# Mutating a minibinder against a putative pre-16S rRNA nuclease

The target is a putative pre-16S rRNA nuclease from Pseudomonadota.

Target sequence: MNDHTCTYLAFDYGEKYIGVAVGSSHSRLAEPVTTLRGSAKNPDWVRISRLLEEWRPDALVVGLPLNMDGSDNPMTRAARAFGQSLKERYNLPLHMVDERLSTLAARDILNEAGVPMRRHKSRLDQVAAQTILQAFLNELPGETP

Starting binder sequence: SLREEIEQKVVEARDIADNAPGDPVLRKRAMELLLQIYILLKHHPDDPAYQEAMRIMDEIFGQ

Predicted structure:
């Protein structure tokens, strides 16, 4: 049972856009997937459902955007509500990841390819989702003896 | 503090943009710094550090 490969779909929840990334417990590598349009209050559940059908994840990951001092802000509360909606709609395990802890994973992510520019905001959000998922994968337990 | 760490990252990224924007090793370092700032501050678009980081990103990686 512990050798089963788990697929994770991760979301970087934002006010106008949600970045999406995918990864596995086997490879421990996160890859950017897409960016969804939608407000924090009205996510595009049709497109989210299609992503789950396509990738068939075993668990979901959502970034938790805390203030620098660890306190909540309105985006923190919205991200938790989004995560709860995912859990209720799809009945999958949900992991909330503190976005402040992503600095080591960022070192591993973009080398050269996607130049993140302001007018290409959707690519930055995918990379942010990728970084959040990579931090989660890096913390997964190693192989058993 | 985290604020001081962010400010130091901005200073380093700015130095790369001004002095060695074409160096492949330093471009990778700058992207790493700018991504870390983006993740931390993307929900605070009025923060001067965020705004400067986005300007630096455009300068080094804009087409």
């Amino acid at each position: 049972m512990n050798d089963h490969t788990c697929t994770y779909l991760a979301f970087d929840y934002g006010e106008k856009y949600i970045g999406v990334a995918v990864g596995s417990s086997h490879s421990r590598l996160a890859e950017p997937v897409t960016t969804l349009r939608g407000s924090a209050k009205n996510p595009d559940w049709v497109r989210i459902s299609r992503l789950l059908e396509e990738w068939r994840p075993d668990a979901l990951v959502v970034g938790l955007p805390l203030n620098m001092d660890g306190s909540d802000n309105p985006m923190t509360r919205a991200a938790r509500a989004f995560g709860q909606s995912l859990k209720e709609r799809y009945n999958l395990p949900l992991h909330m990841v503190d976005e402040r802890l992503s600095t080591l994973a960022a070192r591993d992510i973009l080398n050269e390819a996607g130049v993140p520019m302001r007018r290409h905001k959707s690519r930055l959000d995918q990379v942010a989702a990728q970084t959040i998922l990579q931090a989660f994968l890096n913390e997964l337990p190693g192989e058993t003896p | 503090s985290l604020r001081e760490e962010i400010e130091q990252k901005v200073v380093e990224a700015r130095d790369i943009a001004d002095n060695a924007p074409g160096d492949p090793v330093l471009r990778k370092r700058a992207m790493e710094l700018l991504l870390q700032i983006y993740i931390l501050l993307k929900h605070h678009p009025d923060d001067p550090a965020y705004q400067e980081a986005m300007r630096i990103m455009d300068e080094i990686f804009g087409q």

All structures and effects described here are computed predictions and may not reflect real binding.

## 1. L2V, Y50V and D58S

In the starting binder, the initial reference, L2 rests on target M68, Y50 grazes target K121 and D58 has no steady partner. What happens when all three shrink?

Result: The mutant is predicted to weaken binding. It has no reliable pose, so the cause is unclear.

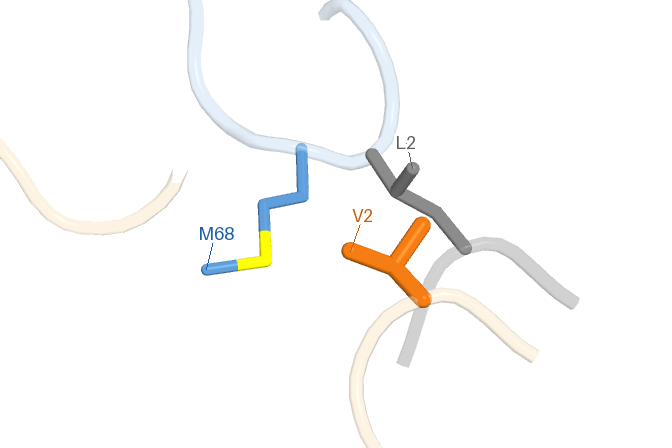
L2V beside target M68, with the old side chain gray, the new one orange and target residues blue. In every panel, a dashed line is a polar contact in that particular model; the description keeps to bonds found in a majority of the models.

## 2. L2E, I39F and M57F

Binder L2 touches target M68, I39 in helix 2 meets target E99, A128 and T131, and M57 in helix 3 meets target L124. How do a glutamate and two aromatic rings fare?

Result: This set is predicted to strengthen binding greatly and becomes the reference. The pose shifts. F39 contacts target E99, S102, A128 and I132, F57 covers target R123, L124 and V127, and E2 has no steady partner. The rings probably bury more nonpolar surface, though no mutation is tested alone.

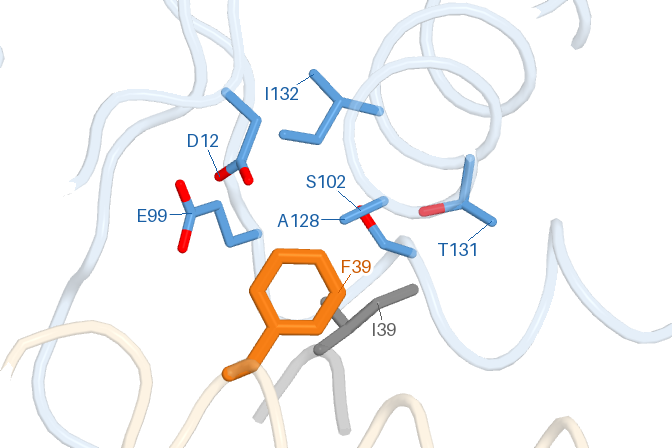
I39F among target E99, S102, A128, T131 and I132.

## 3. L35R, Y38L and F57Y

In helix 2, L35 sits against target L124, V127, A128 and T131, while Y38 hydrogen-bonds to target D12 and lies against L124, D125 and A128. Binder F57 covers target R123, L124 and V127. What follows from changing all three?

Result: Predicted binding weakens sharply, and no dependable pose emerges. Arginine may suit the largely nonpolar patch poorly, and leucine cannot make tyrosine's hydrogen bond.

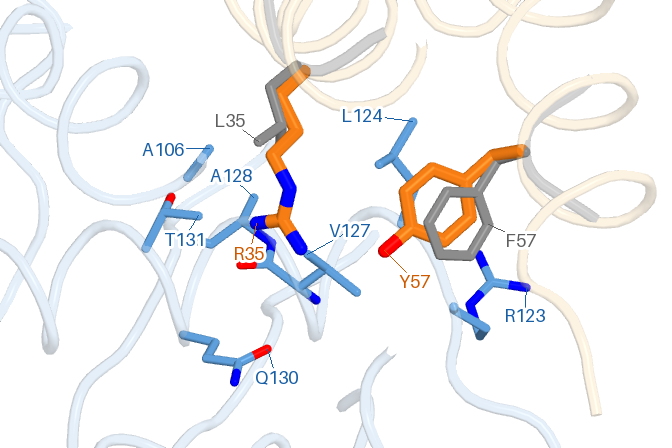
L35R and F57Y laid onto the reference pose, near target R123, L124, V127, A128 and T131.

## 4. Y38K

Binder Y38 hydrogen-bonds to target D12 and also touches target D125. What does a positive charge do beside these acids?

Result: Lysine is predicted to weaken binding, although it forms salt bridges with both and keeps contact with target L124 and A128. A flexible, charged chain probably fills this site less well than a ring.

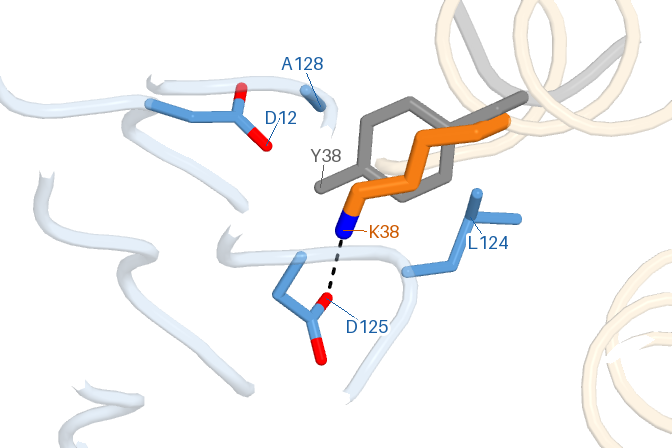
Y38K with target D12, L124, D125 and A128.

## 5. Y38L, K42E and H43Y

Binder Y38 bonds to target D12. In the loop after helix 2, K42 forms salt bridges with target D12 and E99 and hydrogen-bonds to the Y13 backbone, while H43 touches target Y13 and M75. How does the combination fare?

Result: It is predicted to weaken binding greatly, leaving no reliable pose. Removing both partners of target D12 and adding an acid nearby is a plausible cause.

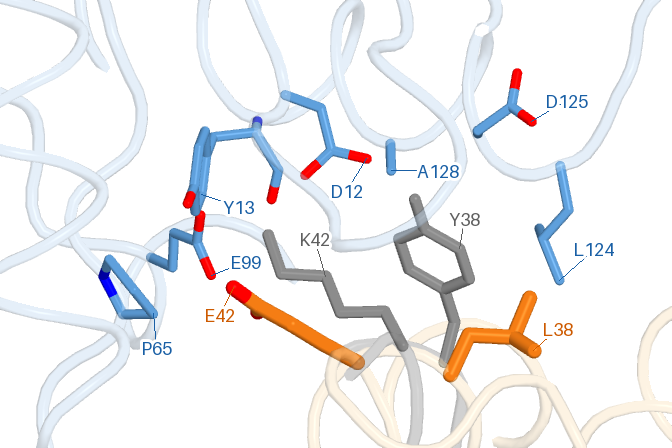
Y38L and K42E laid onto the reference pose, near target D12, Y13, E99 and D125.

## 6. E32P and K42E

Binder E32, in helix 2, pairs with target R107, and K42 pairs with target D12 and E99. What is the effect of replacing both?

Result: Binding is predicted to weaken. P32 has no steady partner, and E42 puts negative charge beside both target acids. Repulsion likely contributes, and proline may also strain the helix.

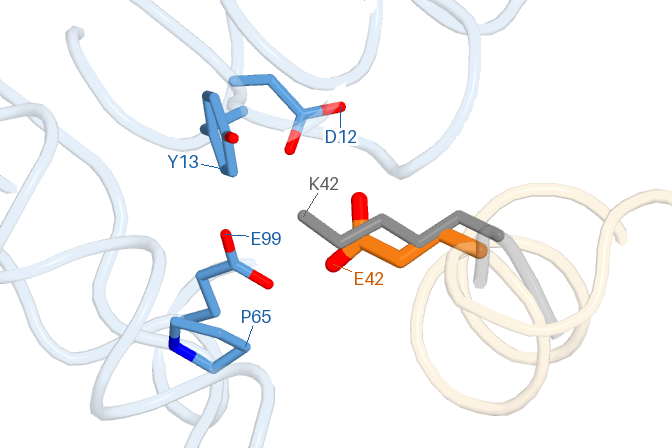
K42E near target D12, Y13 and E99.

## 7. L34M and D58E

Binder L34, in helix 2, only brushes target L124, and D58, in helix 3, forms a salt bridge with target K121. What do longer side chains do?

Result: Predicted binding is essentially unchanged, and the reference stays. M34 settles against target L124, while E58 loses the salt bridge and binder F57 loses target V127. These changes may cancel, or each may matter little.

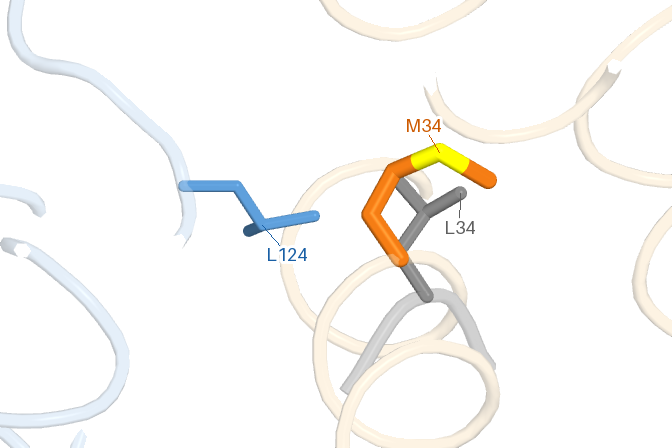
L34M beside target L124.

## 8. F39I, P45E and M54L

Binder F39 contacts target E99, S102, A128 and I132, loop residue P45 touches target K16, and M54 in helix 3 touches target L124. How does this mutant compare?

Result: It is predicted to weaken binding substantially. I39 reaches only target E99 and T103, E45 lies near the like-charged target E15, and L54 scarcely meets target L124. Poorer packing and repulsion may both contribute.

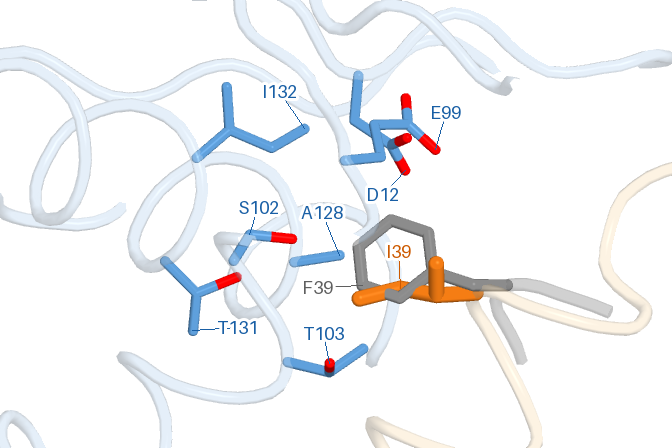
F39I among target E99, S102, T103, A128 and I132.

## 9. K28A and M54K

Binder K28, in helix 2, lies against target L110, and M54 against target L124. What happens when one lysine goes and another arrives?

Result: The pair is predicted to strengthen binding and becomes the reference. A28 touches target R107, while K54 only grazes target L124. Binder E2 gains target M68, P24 gains target A113, and R27 hydrogen-bonds to the target G114 backbone. Removing a long, positive side chain near target R107 may let helix 2 settle closer, but neither mutation is isolated.

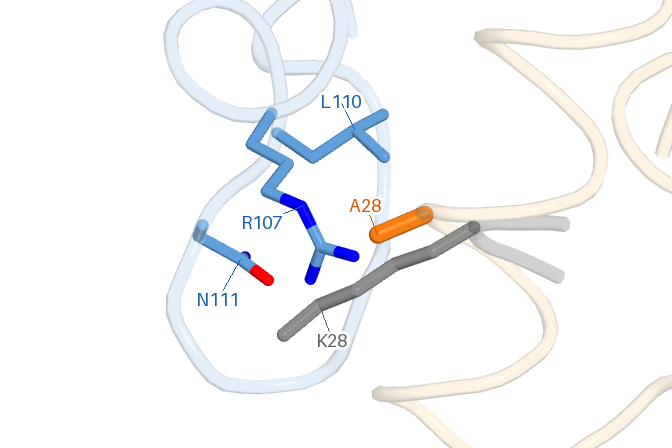
K28A near target R107, L110 and N111.

## 10. K42R and F57H

Binder K42 pairs with target D12 and E99, and F57 covers target R123, L124 and V127. How do another base and another ring perform?

Result: Together they are predicted to weaken binding greatly, with no trustworthy pose. Histidine may be too small and polar for its patch, or arginine may fit differently from lysine.

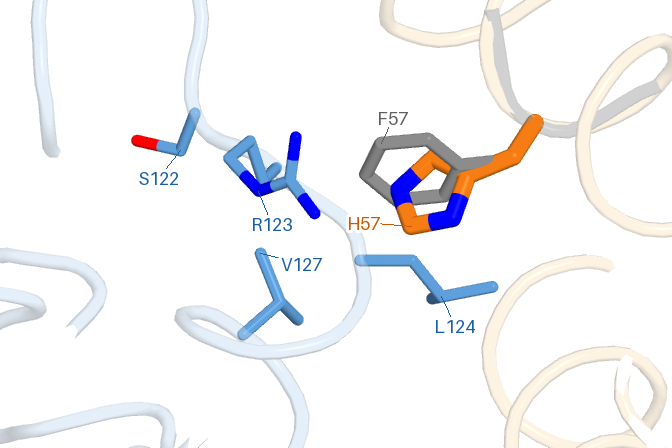
F57H laid onto the reference pose, beside target R123, L124 and V127.

## 11. L35A

Binder L35 now contacts target T103, A106, V127, A128 and T131. What does trimming it to a methyl group do?

Result: Alanine is predicted to weaken binding. Of these partners it keeps only T103, probably leaving a nonpolar hollow unfilled despite contacts gained elsewhere.

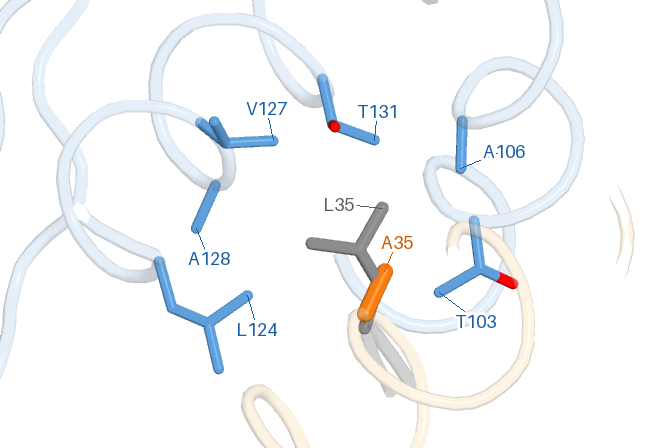
L35A among target T103, A106, V127, A128 and T131.

## 12. Q36R and F39M

In helix 2, Q36 touches target T103, and F39 contacts target E99, T103, A128 and I132. What comes of two long, flexible replacements?

Result: The prediction is for weaker binding. R36 only skims target M68 and T103, M39 loses target T103, and binder M31 loses target A106 and I109. The helix may sit less snugly, through either mutation.

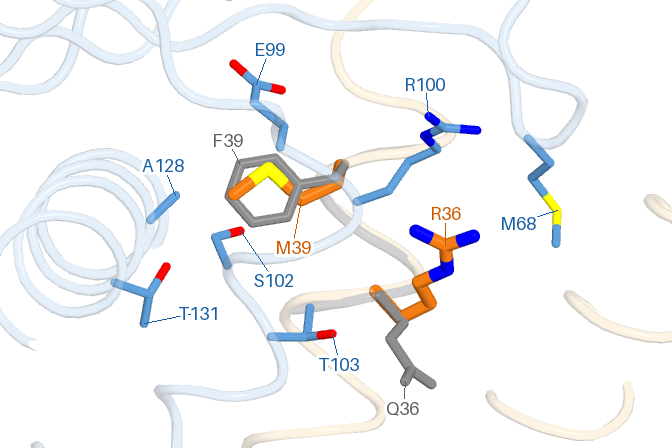
F39M and Q36R near target M68, E99, T103 and A128.

## 13. G22K and M31A

Binder loop residue G22 has no steady partner, while M31 in helix 2 contacts target A106, I109, L110 and V127. What if the first grows and the second shrinks?

Result: Binding is predicted to weaken greatly. K22 finds no partner, A31 keeps only target L110, and the contacts gained in mutant 9 at target M68, A113 and G114 disappear. Lost nonpolar packing is a likely cause, though replacing glycine could also disturb the loop.

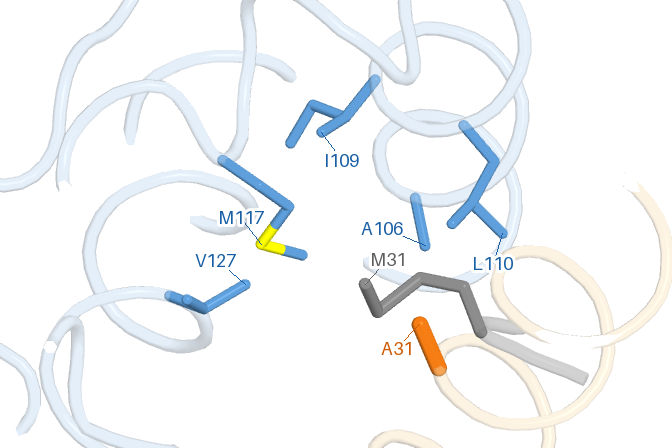
M31A near target A106, I109, L110 and V127.

## 14. M31A and F39I

Binder M31 meets target A106, I109, L110 and V127, and F39, two turns along, meets target E99, T103, A128 and I132. How do smaller nonpolar residues fare?

Result: They are predicted to weaken binding severely, and the pose becomes uncertain. As mutants 8 and 13 also suggest, helix 2 seems to need bulk at these sites.

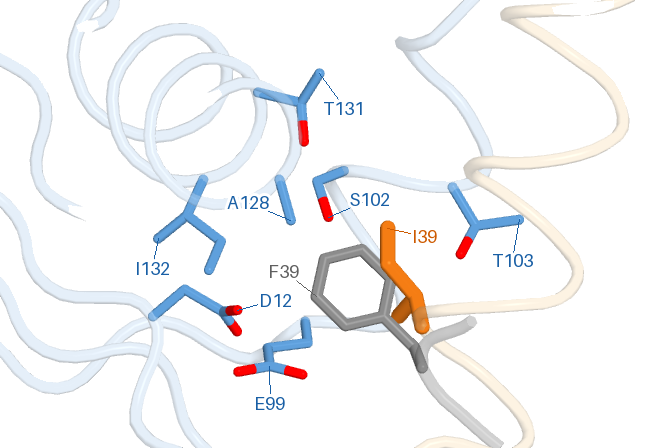
F39I with target E99, T103, A128 and I132.

## 15. Y38R

Binder Y38 hydrogen-bonds to target D12 and lies against target L124, D125 and A128. What does arginine's flat, charged group do here?

Result: This mutation is predicted to weaken binding greatly. R38 forms salt bridges with target D12 and D125 and bonds to the D12 backbone, yet contacts with target M68, A113 and G114 vanish. As with lysine, charge pairing apparently cannot replace tyrosine's fit.

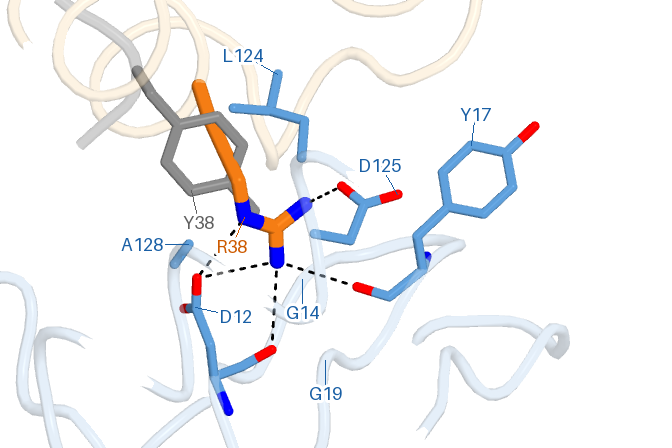
Y38R with target D12, L124, D125 and A128.

## 16. D58W

In the current reference, binder D58 has no steady target partner. What does a large aromatic residue do in its place?

Result: Tryptophan is predicted to weaken binding markedly. It merely brushes target K121 and S122, the pose shifts, and contacts with target M68, A113 and G114 are lost. Its bulk may displace the binder without adding useful packing.

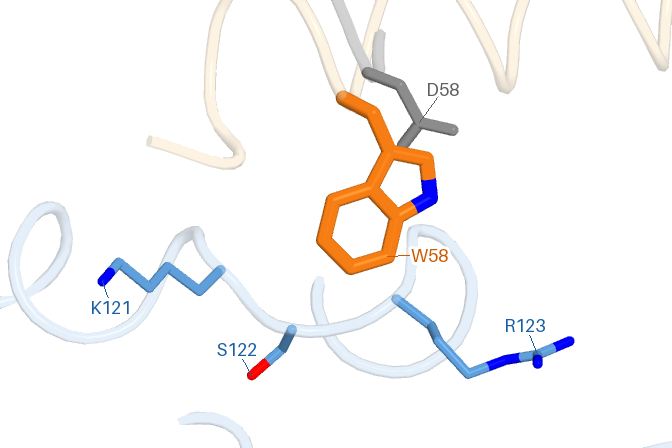
D58W near target K121, S122 and R123.

## 17. L40W and F57H

Binder L40, in helix 2, rests on target M68, and F57 covers target R123, L124 and V127. What follows from a larger residue at 40 and a more polar one at 57?

Result: Predicted binding weakens greatly, with no reliable pose. The similar outcome of mutant 10 casts suspicion on F57H, although tryptophan could also crowd the interface.

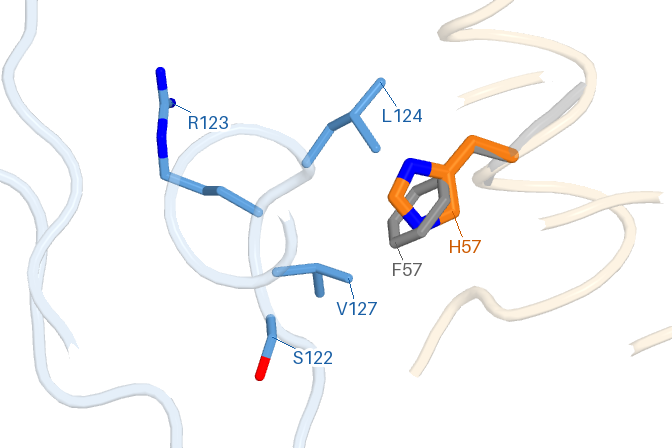
F57H laid onto the reference pose, near target S122, R123, L124 and V127.

## 18. L34V

Binder L34 has no steady target contact in the current reference. What does a shorter, branched side chain do?

Result: Valine is predicted to strengthen binding greatly and is kept. V34 meets target L124, while binder E5, E32 and F61 gain target M68, T103 and L110, respectively. The smaller residue may let the helices seat better. Touching target L124 does not fully explain the gain, since M34 did so too.

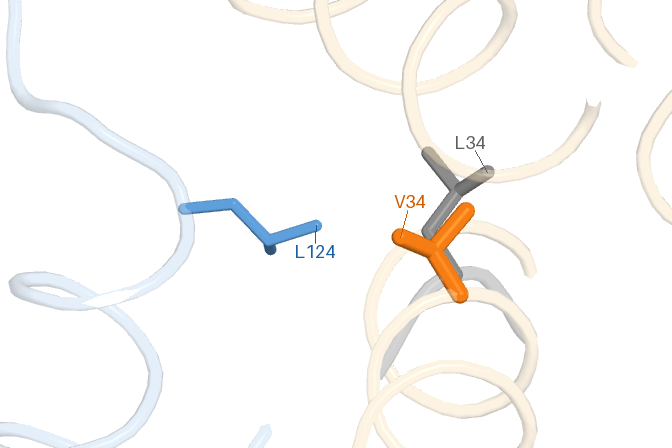
L34V beside target L124.

## The best design

Mutant 18 is the best overall, carrying L2E, K28A, L34V, I39F, M54K and M57F. It has a confidently modelled interface and is predicted to bind far more strongly than the starting design.

Final binder sequence: SEREEIEQKVVEARDIADNAPGDPVLRARAMELVLQIYFLLKHHPDDPAYQEAKRIFDEIFGQ

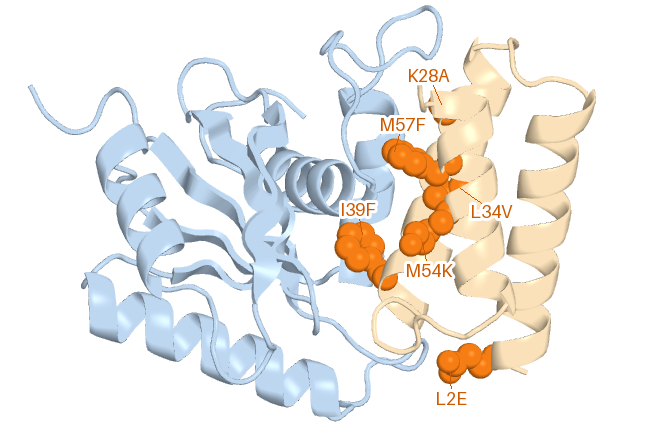
The final complex, with the target pale blue, the binder pale orange and side chains that differ from the start as orange spheres.

## What this target wants

The predictions favor a binder whose helix 2 presents substantial nonpolar side chains: M31 against target A106, I109, L110 and V127, L35 against target V127, A128 and T131, and F39 against target E99, T103, A128 and I132. From helix 3, F57 extends this packing over target R123, L124 and V127. Smaller residues suit binder positions 34 and, less certainly, 28.

At the target's acidic patch, the predictions favor binder Y38, which combines ring packing with a hydrogen bond to target D12, and K42, which pairs with target D12 and E99.

They disfavor alanine at binder position 35, lysine or arginine at 38, and tryptophan at 58. Combined mutations also argue against shrinking 31 or 39, placing an acid at 42, and making 57 more polar.